Student: The target is a class III-fold pyridoxal phosphate-dependent aminotransferase from a Gammaproteobacteria bacterium.

Target sequence: MFERTLEIEPIFQEKIHSLKGENQIIDIRNIGLMGAVHFGSNGKTATEMSSSVFKHCYENDVLVRFSGEFIVLSPALIVQEEEIDRIIETIREGIQANS

Starting antibody Fv, numbered sequentially along each chain: VH: QVQLQESGPGLVAPSQSLSITCTVSGFSLRRKLDNWVRQPPGKGLEWLGMILNKETFTYNSALKSRLSISKDNSKSQVFLKMNSLHTDDTARYYCARDRSFVLEYWGQGTTVTVSS VL: DIVLTQSPASLSASVGETVTITCRASGNALADIAWYQQKQGKSPQLLVYYAEFLADGVPSRFSGSGSGTQYSLKINSLQPDDFGSYYCQHEEDLKVTFGGGTKLEIK

Computed backbone of the complex, before any changes:
């Protein structure tokens, strides 16, 4: 369990930070398998963007939370690499669909 | 569309064990949390536990010592086992599948009566 | 763990009335509150997720609101099909908690 977390952390870090440059993102952070994507305003308010991305993820059965201007990720400890890809790409799709 | 169907024993004696199977059909995404919820007659909903896989699961703290939840992906089945039954374990038992930690998909439920 | 307290426990109302059901959390629920409707003899059905979003197919006369420790479900212009029980729900650390329920009966 702990050993698997250490193996997947670098992968998660790489993939969440791959969102850098997507519309309205002003910061991306992770601590282990906990991650946050922070939106600024540009046309839509930051909260409108985070809420819209959350709804997109919900409709596509991707487990995220939103809090104000943030999308917050907490993947399960045994998440496979391809599941991480699906989460991140669904967020990207949500941003693009609401840009 | 996801469909869930519970199958259980109906009547069980006190001190025995309860086993219920939830059969899941339809399209499902890889990463799903399957839940067990029960409802005693005329009472509210009580969450029993959830499972993603054999390494990721949680139980209701008050019932933890008597519960076991497991999942067989090859059969699309989720299992509930509860030991040391009491008459107050009489309830309708539901399986439910999450959508972003919200229980969007529910089975019809199966009634279990614990009685001599 | 957060405890959810619903009020009232039961409520009688007439078709066409507007009612509000409340859910109080013992700590900040961070808007992670869902509402379910359960008609007699049926499974629960999701109405509202994340405090304010309507689930697909739910009529707009239902609305959810709240923040912090106080959350509400409002039903405008009650229809005959709205009578039944209502439950709030919170999730934290992969543990689910339900409120005690509110039974909505026809007057």
């Amino acid at each position: 369990m702990f050993e698997r977390t250490l193996e997947i952390e670098p992968i998660f870090q790489e993939k969440i930070h791959s969102l850098k440059g997507e519309n309205q993102i002003i910061d991306i952070r992770n601590i282990g398998l906990m991650g946050a994507v922070h939106f600024g305003s540009n046309g839509k308010t930051a909260t409108e963007m985070s809420s819209s991305v959350f709804k997109h993820c919900y409709e596509n059965d991707v487990l995220v939370r939103f809090s104000g201007e943030f999308i917050v990720l907490s993947p399960a400890l045994i998440v496979q690499e391809e599941e991480i890809d699906r989460i991140i790409e669904t967020i990207r799709e949500g941003i693009q669909a609401n840009s | 569309q996801v469909q869930l169907q519970e199958s259980g024993p109906g009547l069980v004696a006190p001190s025995q064990s309860l086993s219920i199977t939830c059969t899941v059909s339809g399209f499902s995404l890889r990463r799903k949390l399957d839940n067990w919820v029960r409802q005693p007659p005329g009472k509210g909903l009580e969450w029993l536990g959830m499972i993603l896989n054999k390494e990721t699961f949680t139980y209701n703290s008050a019932l933890k010592s008597r519960l076991s939840i497991s999942k067989d992906n090859s059969k699309s089945q989720v299992f509930l086992k509860m030991n040391s039954l009491h008459t107050d374990d009489t309830a309708r038992y539901y399986c439910a599948r999450d959508r972003s930690f919200v229980l969007e998909y529910w089975g019809q439920g199966t009634t279990v009566t614990v009685s001599s | 763990d957060i405890v959810l307290t619903q009020s009232p426990a039961s409520l009688s109302a007439s078709v066409g009335e507007t009612v509000t059901i409340t859910c109080r959390a013992s700590g900040n629920a961070l808007a992670d509150i869902a509402w379910y409707q359960q008609k007699q003899g049926k499974s629960p059905q999701l109405l509202v997720y994340y405090a304010e979003f309507l689930a697909d197919g739910v009529p707009s006369r239902f609305s959810g609101s709240g923040s912090g420790t106080q959350y509400s479900l409002k039903i405008n212009s009650l229809q005959p099909d709205d009578f039944g029980s209502y439950y709030c729900q919170h999730e934290e650390d992969l543990k689910v908690t339900f409120g005690g329920g509110t039974k909505l009966e026809i007057k």

Tutor: However plausible they look, all structures and binding effects here are computed, not measured.

Student: What does heavy N53L do? That CDR-H2 asparagine has no steady contact with the target.

Tutor: It brings a predicted gain and becomes the best design so far. The leucine only grazes target I78, but the pose shifts, and heavy R99 loses its hydrogen bonds to the target backbone. A nonpolar side chain may suit this spot, though so light a touch hardly explains the gain.

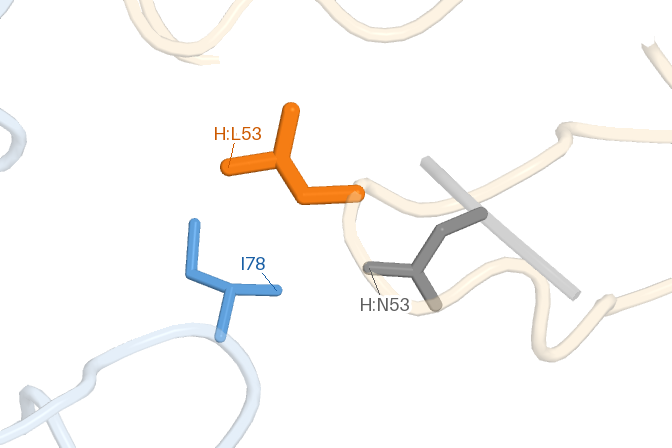
Heavy N53L near target I78, with the old binder laid onto the new pose; old side chains are gray, new ones orange and target residues blue. In every panel, a dashed line is a polar contact in that particular model; a bond that most other predictions lack is treated as absent in the text.

Student: And heavy L52D + S100G? Heavy L52 has no lasting contact, while heavy S100, in CDR-H3, rests against target Y58.

Tutor: Predicted binding is weaker. The aspartate finds no partner, the glycine just brushes target Y58 and L63, and light Y49 loses a hydrogen bond to target K55. Either substitution could be responsible.

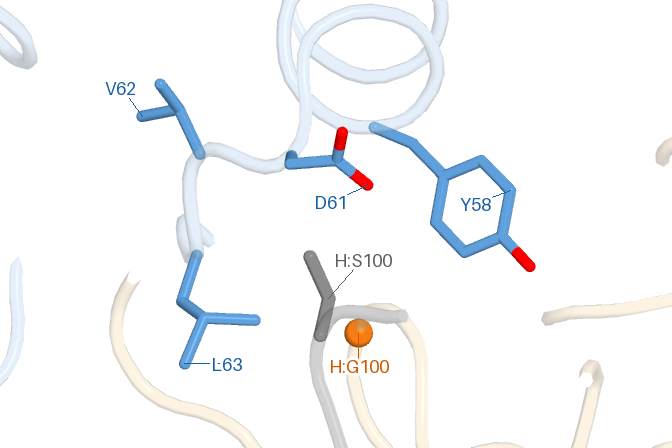
Heavy S100G with target Y58, D61 and L63.

Student: Light Y50, in CDR-L2, lies against target F54. How does light Y50I fare?

Tutor: It is computed to be unfavorable. Isoleucine reaches target F54 and F66, but the pose moves, separating light Y49 from target F54 and K55, and heavy F101 from target L63. A branched side chain probably seats the loop differently from tyrosine.

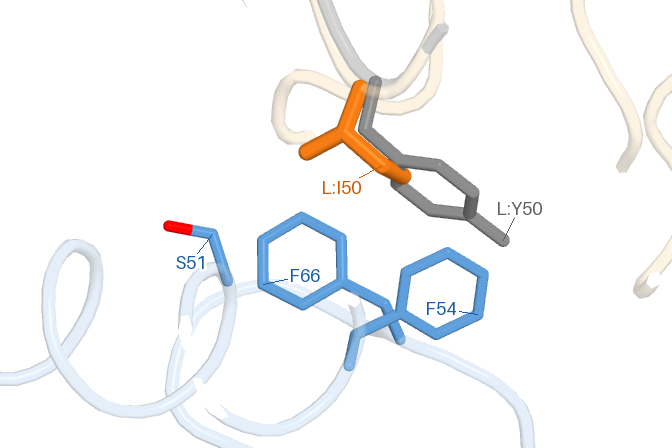
Light Y50I with target F54 and F66, the old binder laid onto the new pose.

Student: What about heavy K54Y + light I33V? The lysine touches target Q80 and sits near the like-charged R4; the isoleucine has no steady contact.

Tutor: The predicted loss is large, and no reliable pose emerges. Removing a charge repulsion might seem helpful, but the tyrosine may not fit, or the smaller valine may support CDR-L1 less well.

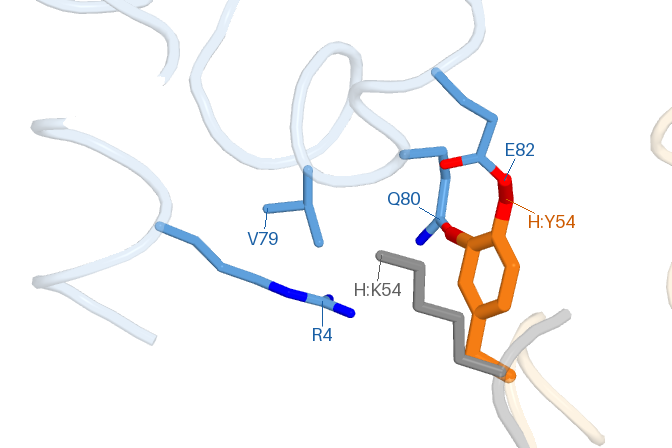
Heavy K54Y with target R4, V79 and Q80.

Student: Take heavy E104D + light D32W + light E52S. Light D32, in CDR-L1, forms a salt bridge with target R65, while heavy E104 and light E52 skim target Y58 and F66, respectively.

Tutor: Predicted binding is stronger, so all three carry forward. The tryptophan lies against target R65 and S67 and hydrogen-bonds to the backbone of F66. Heavy D104 still skims target Y58, and light S52 has no steady contact. A broad ring covering the target's strand plausibly outweighs the lost salt bridge, though no variant isolates it.

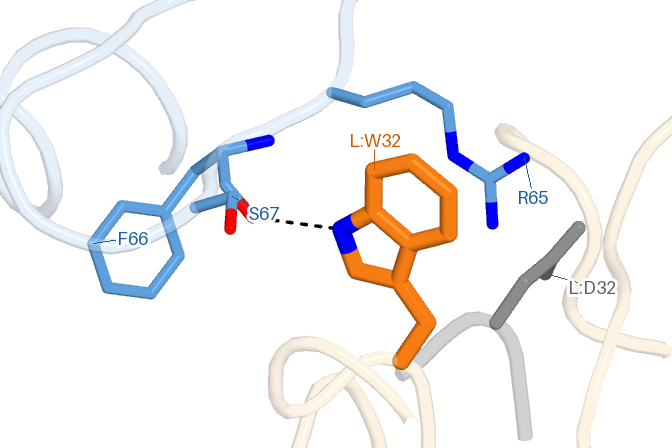
Light D32W with target R65, F66 and S67.

Student: Now heavy K54G + R99K + F101Y? Heavy K54 touches target V79. Heavy R99 leans on target Y58, hydrogen-bonds to its backbone and pairs with D61. Heavy F101 contacts target L63, R65 and L77.

Tutor: This gives a predicted loss. The new lysine keeps the arginine's contacts, but the glycine loses target V79 and the tyrosine keeps only R65. Its hydroxyl may sit poorly beside the leucines, although the blame could be shared.

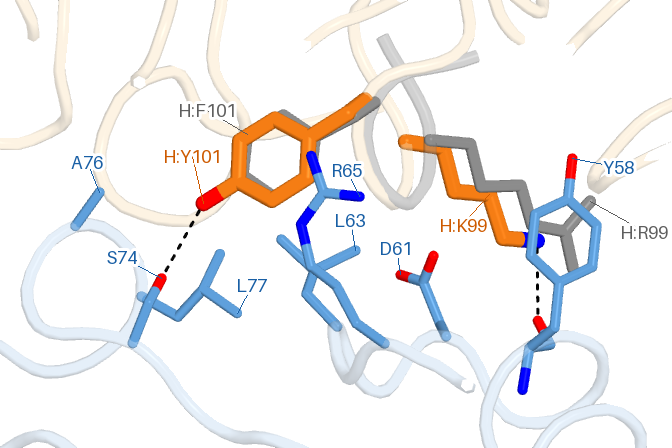
Heavy F101Y and R99K with target Y58, D61, L63, R65 and L77.

Student: How about heavy L52N + light F53Y? The leucine has no stable target contact; the CDR-L2 phenylalanine rests on target S51, F54 and K55.

Tutor: The pair is computed to be strongly unfavorable, with no dependable pose. An added hydroxyl may be awkward against that target helix, or heavy L52 may help shape its own loop.

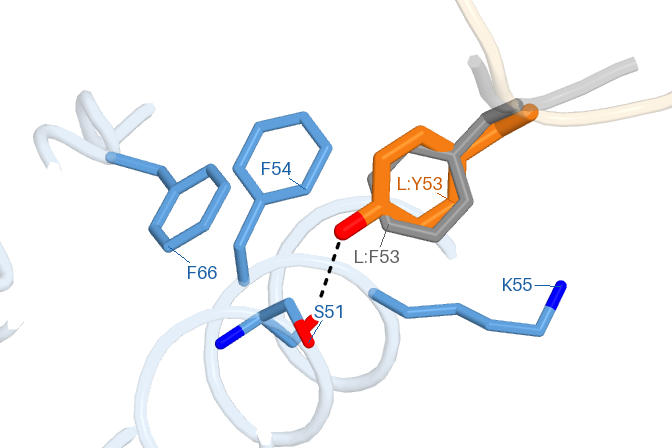
Light F53Y with target S51, F54, K55 and F66.

Student: What happens with heavy L53Q + R99K + S100G? The leucine now contacts target L77, the arginine holds target Y58 and D61, and the serine also touches Y58.

Tutor: Predicted binding is much weaker, and the binder cannot be placed with confidence. Polar glutamine may suit target L77 poorly, but two neighboring CDR-H3 residues change as well.

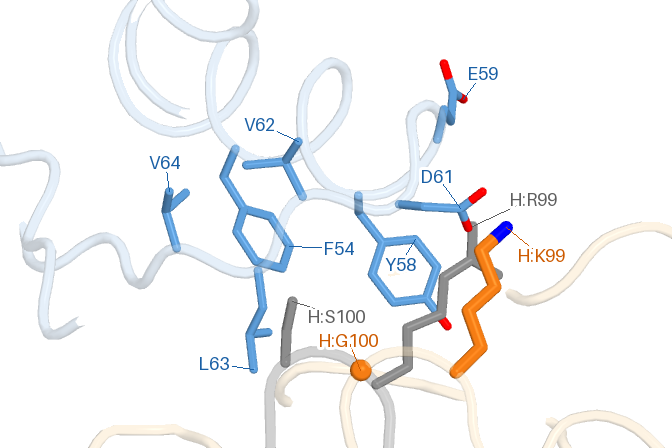
Heavy R99K and S100G with target Y58, D61 and L63.

Student: And light Y49W + F53K? Light Y49, a framework residue, sits against target F54 and Y58, and light F53 covers target S51, F54 and K55.

Tutor: A large predicted loss follows, without a trustworthy pose. Tryptophan could crowd the target's rings, and lysine would bring a positive charge near target K55.

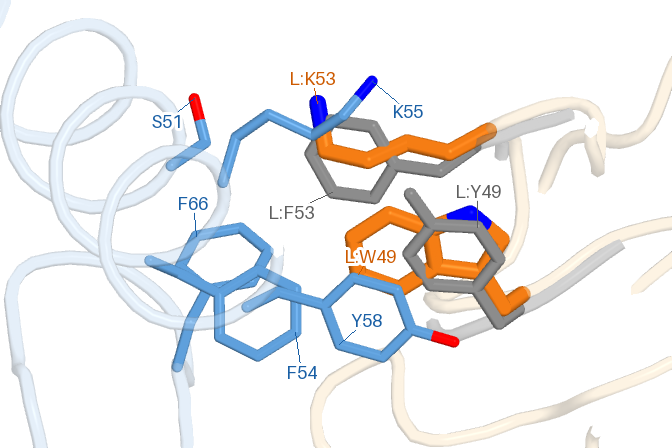
Light F53K and Y49W with target F54, K55 and Y58, the variant laid onto the earlier design's pose.

Student: Consider light F53T + E91V. The phenylalanine lies along that same helix, and the CDR-L3 glutamate forms a salt bridge with target R65.

Tutor: This is computed to be highly unfavorable, and the pose is unresolved. Threonine offers far less surface than a ring and valine cannot pair with arginine, so two anchors probably go at once.

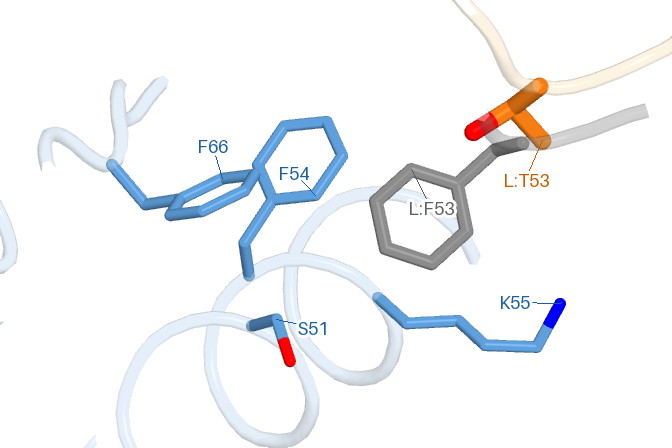
Light F53T with target S51, F54, K55 and F66.

Student: What of heavy F101K + light L30V + light F53Y? Heavy F101 meets target L63, R65 and L77, light L30 grazes target F66 and S67, and light F53 rests on the helix.

Tutor: Predicted binding is far weaker, with no convincing placement. A lysine between leucines and an arginine seems a poor match, though light F53Y also appeared in an earlier large loss.

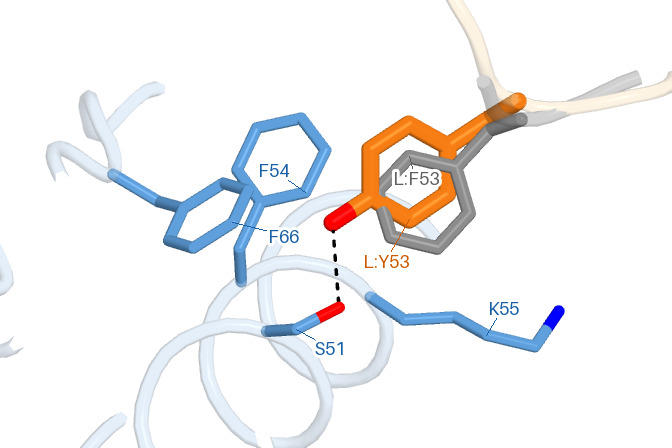
Light F53Y with target S51, F54, K55 and F66.

Student: How does heavy S100L + light Y49N do? Both original residues touch target Y58, and the tyrosine also reaches F54.

Tutor: It shows a large predicted loss and no settled pose. Leucine may be too bulky here, while asparagine gives up the aromatic contact.

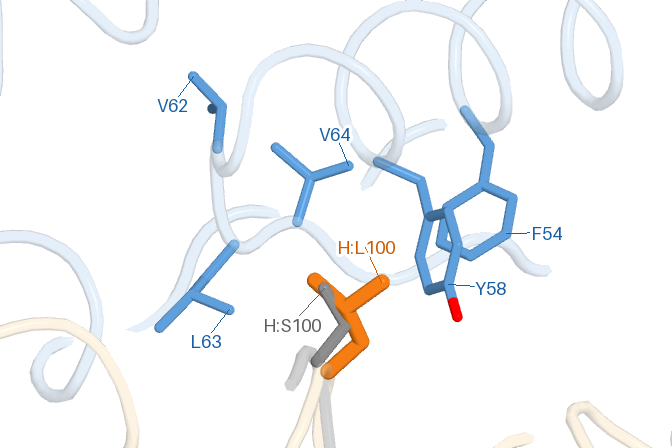
Heavy S100L with target F54, Y58 and L63.

Student: And heavy S100Q + heavy F101V + light Y49N? That changes the same two neighbors of target Y58, plus the ring on target L63, R65 and L77.

Tutor: The combination is computed to be very unfavorable, and its pose is uncertain. Losing two rings while lengthening heavy residue 100 probably spoils the fit.

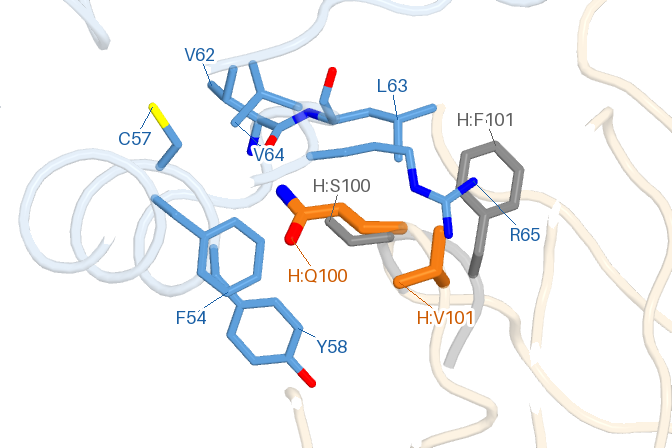
Heavy S100Q and F101V with target Y58, L63 and R65, the variant laid onto the earlier design's pose.

Student: What about heavy S100L + light F53H, replacing the serine on target Y58 and the phenylalanine on target S51, F54 and K55?

Tutor: Predicted binding is much weaker, with no credible pose. Histidine is smaller and more polar than phenylalanine. Still, every enlargement of heavy S100 has accompanied a large loss, so crowding is also possible.

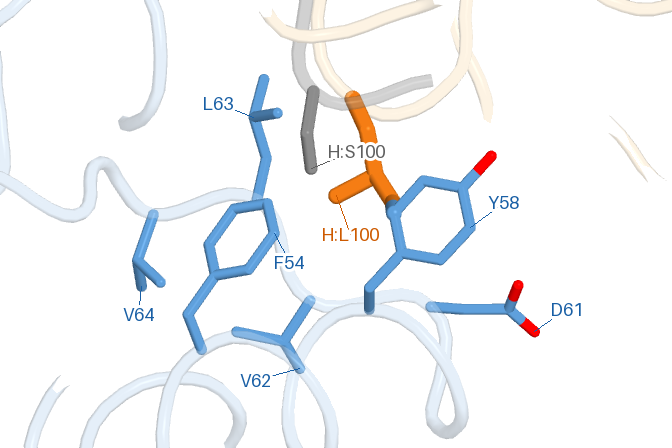
Heavy S100L with target F54, Y58, L63 and V64.

Student: Take heavy R31Y + S100G. The CDR-H1 arginine sits near target R86, another positive charge, and the serine touches target Y58.

Tutor: There is a predicted gain, making this the best design so far. The tyrosine settles against target E83, the glycine brushes L63 and L77, and heavy K32 and R99 now reach target L63. Relief of repulsion and a closer approach may both contribute. Heavy S100G also appeared in two losses, so it cannot take the credit alone.

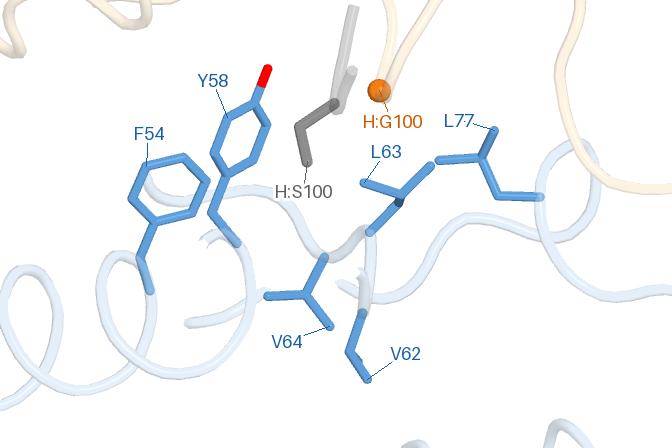
Heavy S100G with target Y58, L63 and L77.

Student: What does light Y50F do? The tyrosine now contacts target F54 and R65 and hydrogen-bonds to R65.

Tutor: The predicted loss is large, and no reliable pose remains. Only the hydroxyl is removed, which suggests its hydrogen bond matters in this design.

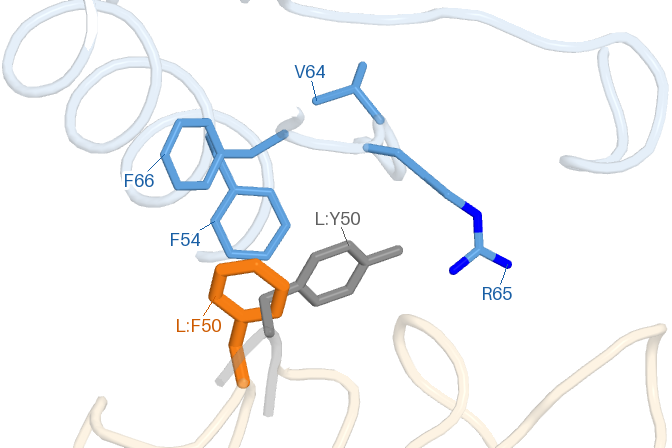
Light Y50F with target F54, R65 and F66.

Student: And heavy L33A + heavy F101Y + light L30I? Heavy L33 touches target L77, heavy F101 touches target R65 and L77, and light L30's backbone hydrogen-bonds to target S67.

Tutor: This is computed to be strongly unfavorable, with the placement in doubt. Shrinking one partner of target L77 and making another more polar may undermine that patch, though the isoleucine could contribute.

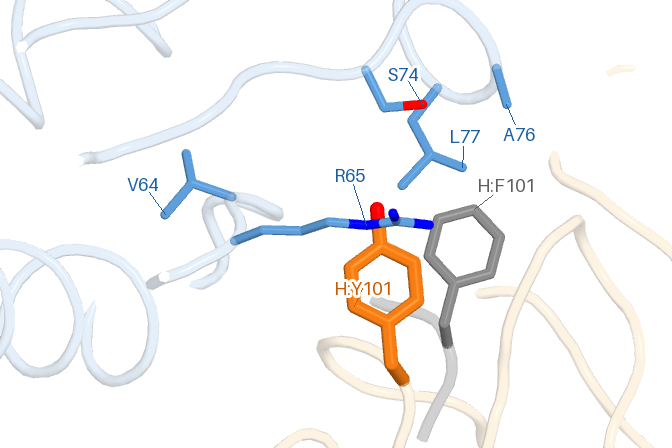
Heavy F101Y with target R65, A76 and L77.

Student: How about light L30T + W32Y? The leucine has that backbone bond, and the tryptophan covers target R65 and S67 while bonding to the F66 backbone.

Tutor: Predicted binding is far weaker. The tyrosine keeps target R65 and the F66 bond, but neither new residue holds S67. The pose shifts, pulling heavy K32 off target L63 and heavy L33 off L77. The smaller side chains may anchor CDR-L1 less well.

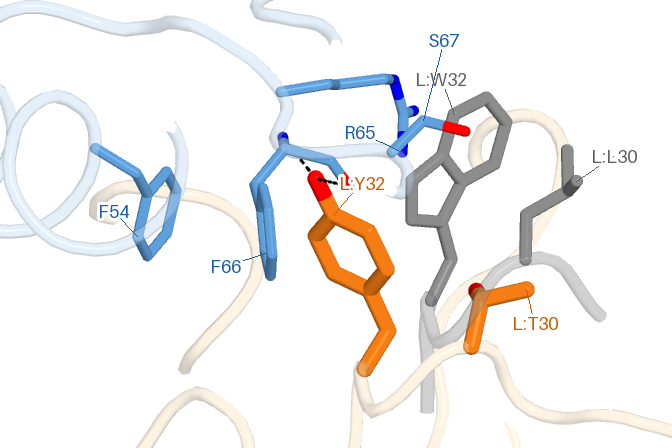
Light W32Y and L30T with target R65, F66 and S67.

Student: Which design is best overall?

Tutor: The one carrying heavy R31Y + N53L + S100G + E104D and light D32W + E52S. Its predicted binding is much stronger than the starting design's, with moderate confidence in the interface.

Final sequences: VH: QVQLQESGPGLVAPSQSLSITCTVSGFSLRYKLDNWVRQPPGKGLEWLGMILLKETFTYNSALKSRLSISKDNSKSQVFLKMNSLHTDDTARYYCARDRGFVLDYWGQGTTVTVSS VL: DIVLTQSPASLSASVGETVTITCRASGNALAWIAWYQQKQGKSPQLLVYYASFLADGVPSRFSGSGSGTQYSLKINSLQPDDFGSYYCQHEEDLKVTFGGGTKLEIK

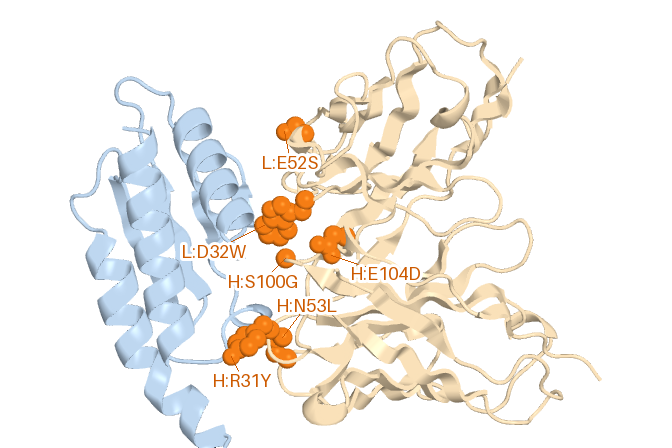
The whole final complex, with the target pale blue, the binder pale orange and side chains that differ from the start as orange spheres.

Student: So what does this target want from a binder?

Tutor: The predictions favor aromatic rings at light Y49, Y50 and F53 against the helix bearing target F54 and Y58. Target R65 is best surrounded by light W32's broad ring, light Y50's hydroxyl and light E91's negative charge. Heavy K32 and R99 supply positive charges for target D61. Nonpolar heavy L33, L53 and F101 suit target L77, while the best design has tyrosine at heavy 31 and a very small residue at heavy 100.

The predictions argue against bulk at heavy 100, polar groups at heavy 101, replacing the light-chain rings, and perhaps positive charge near target R86. Most of these lessons come from combined substitutions; the case for keeping light Y50 is the most direct.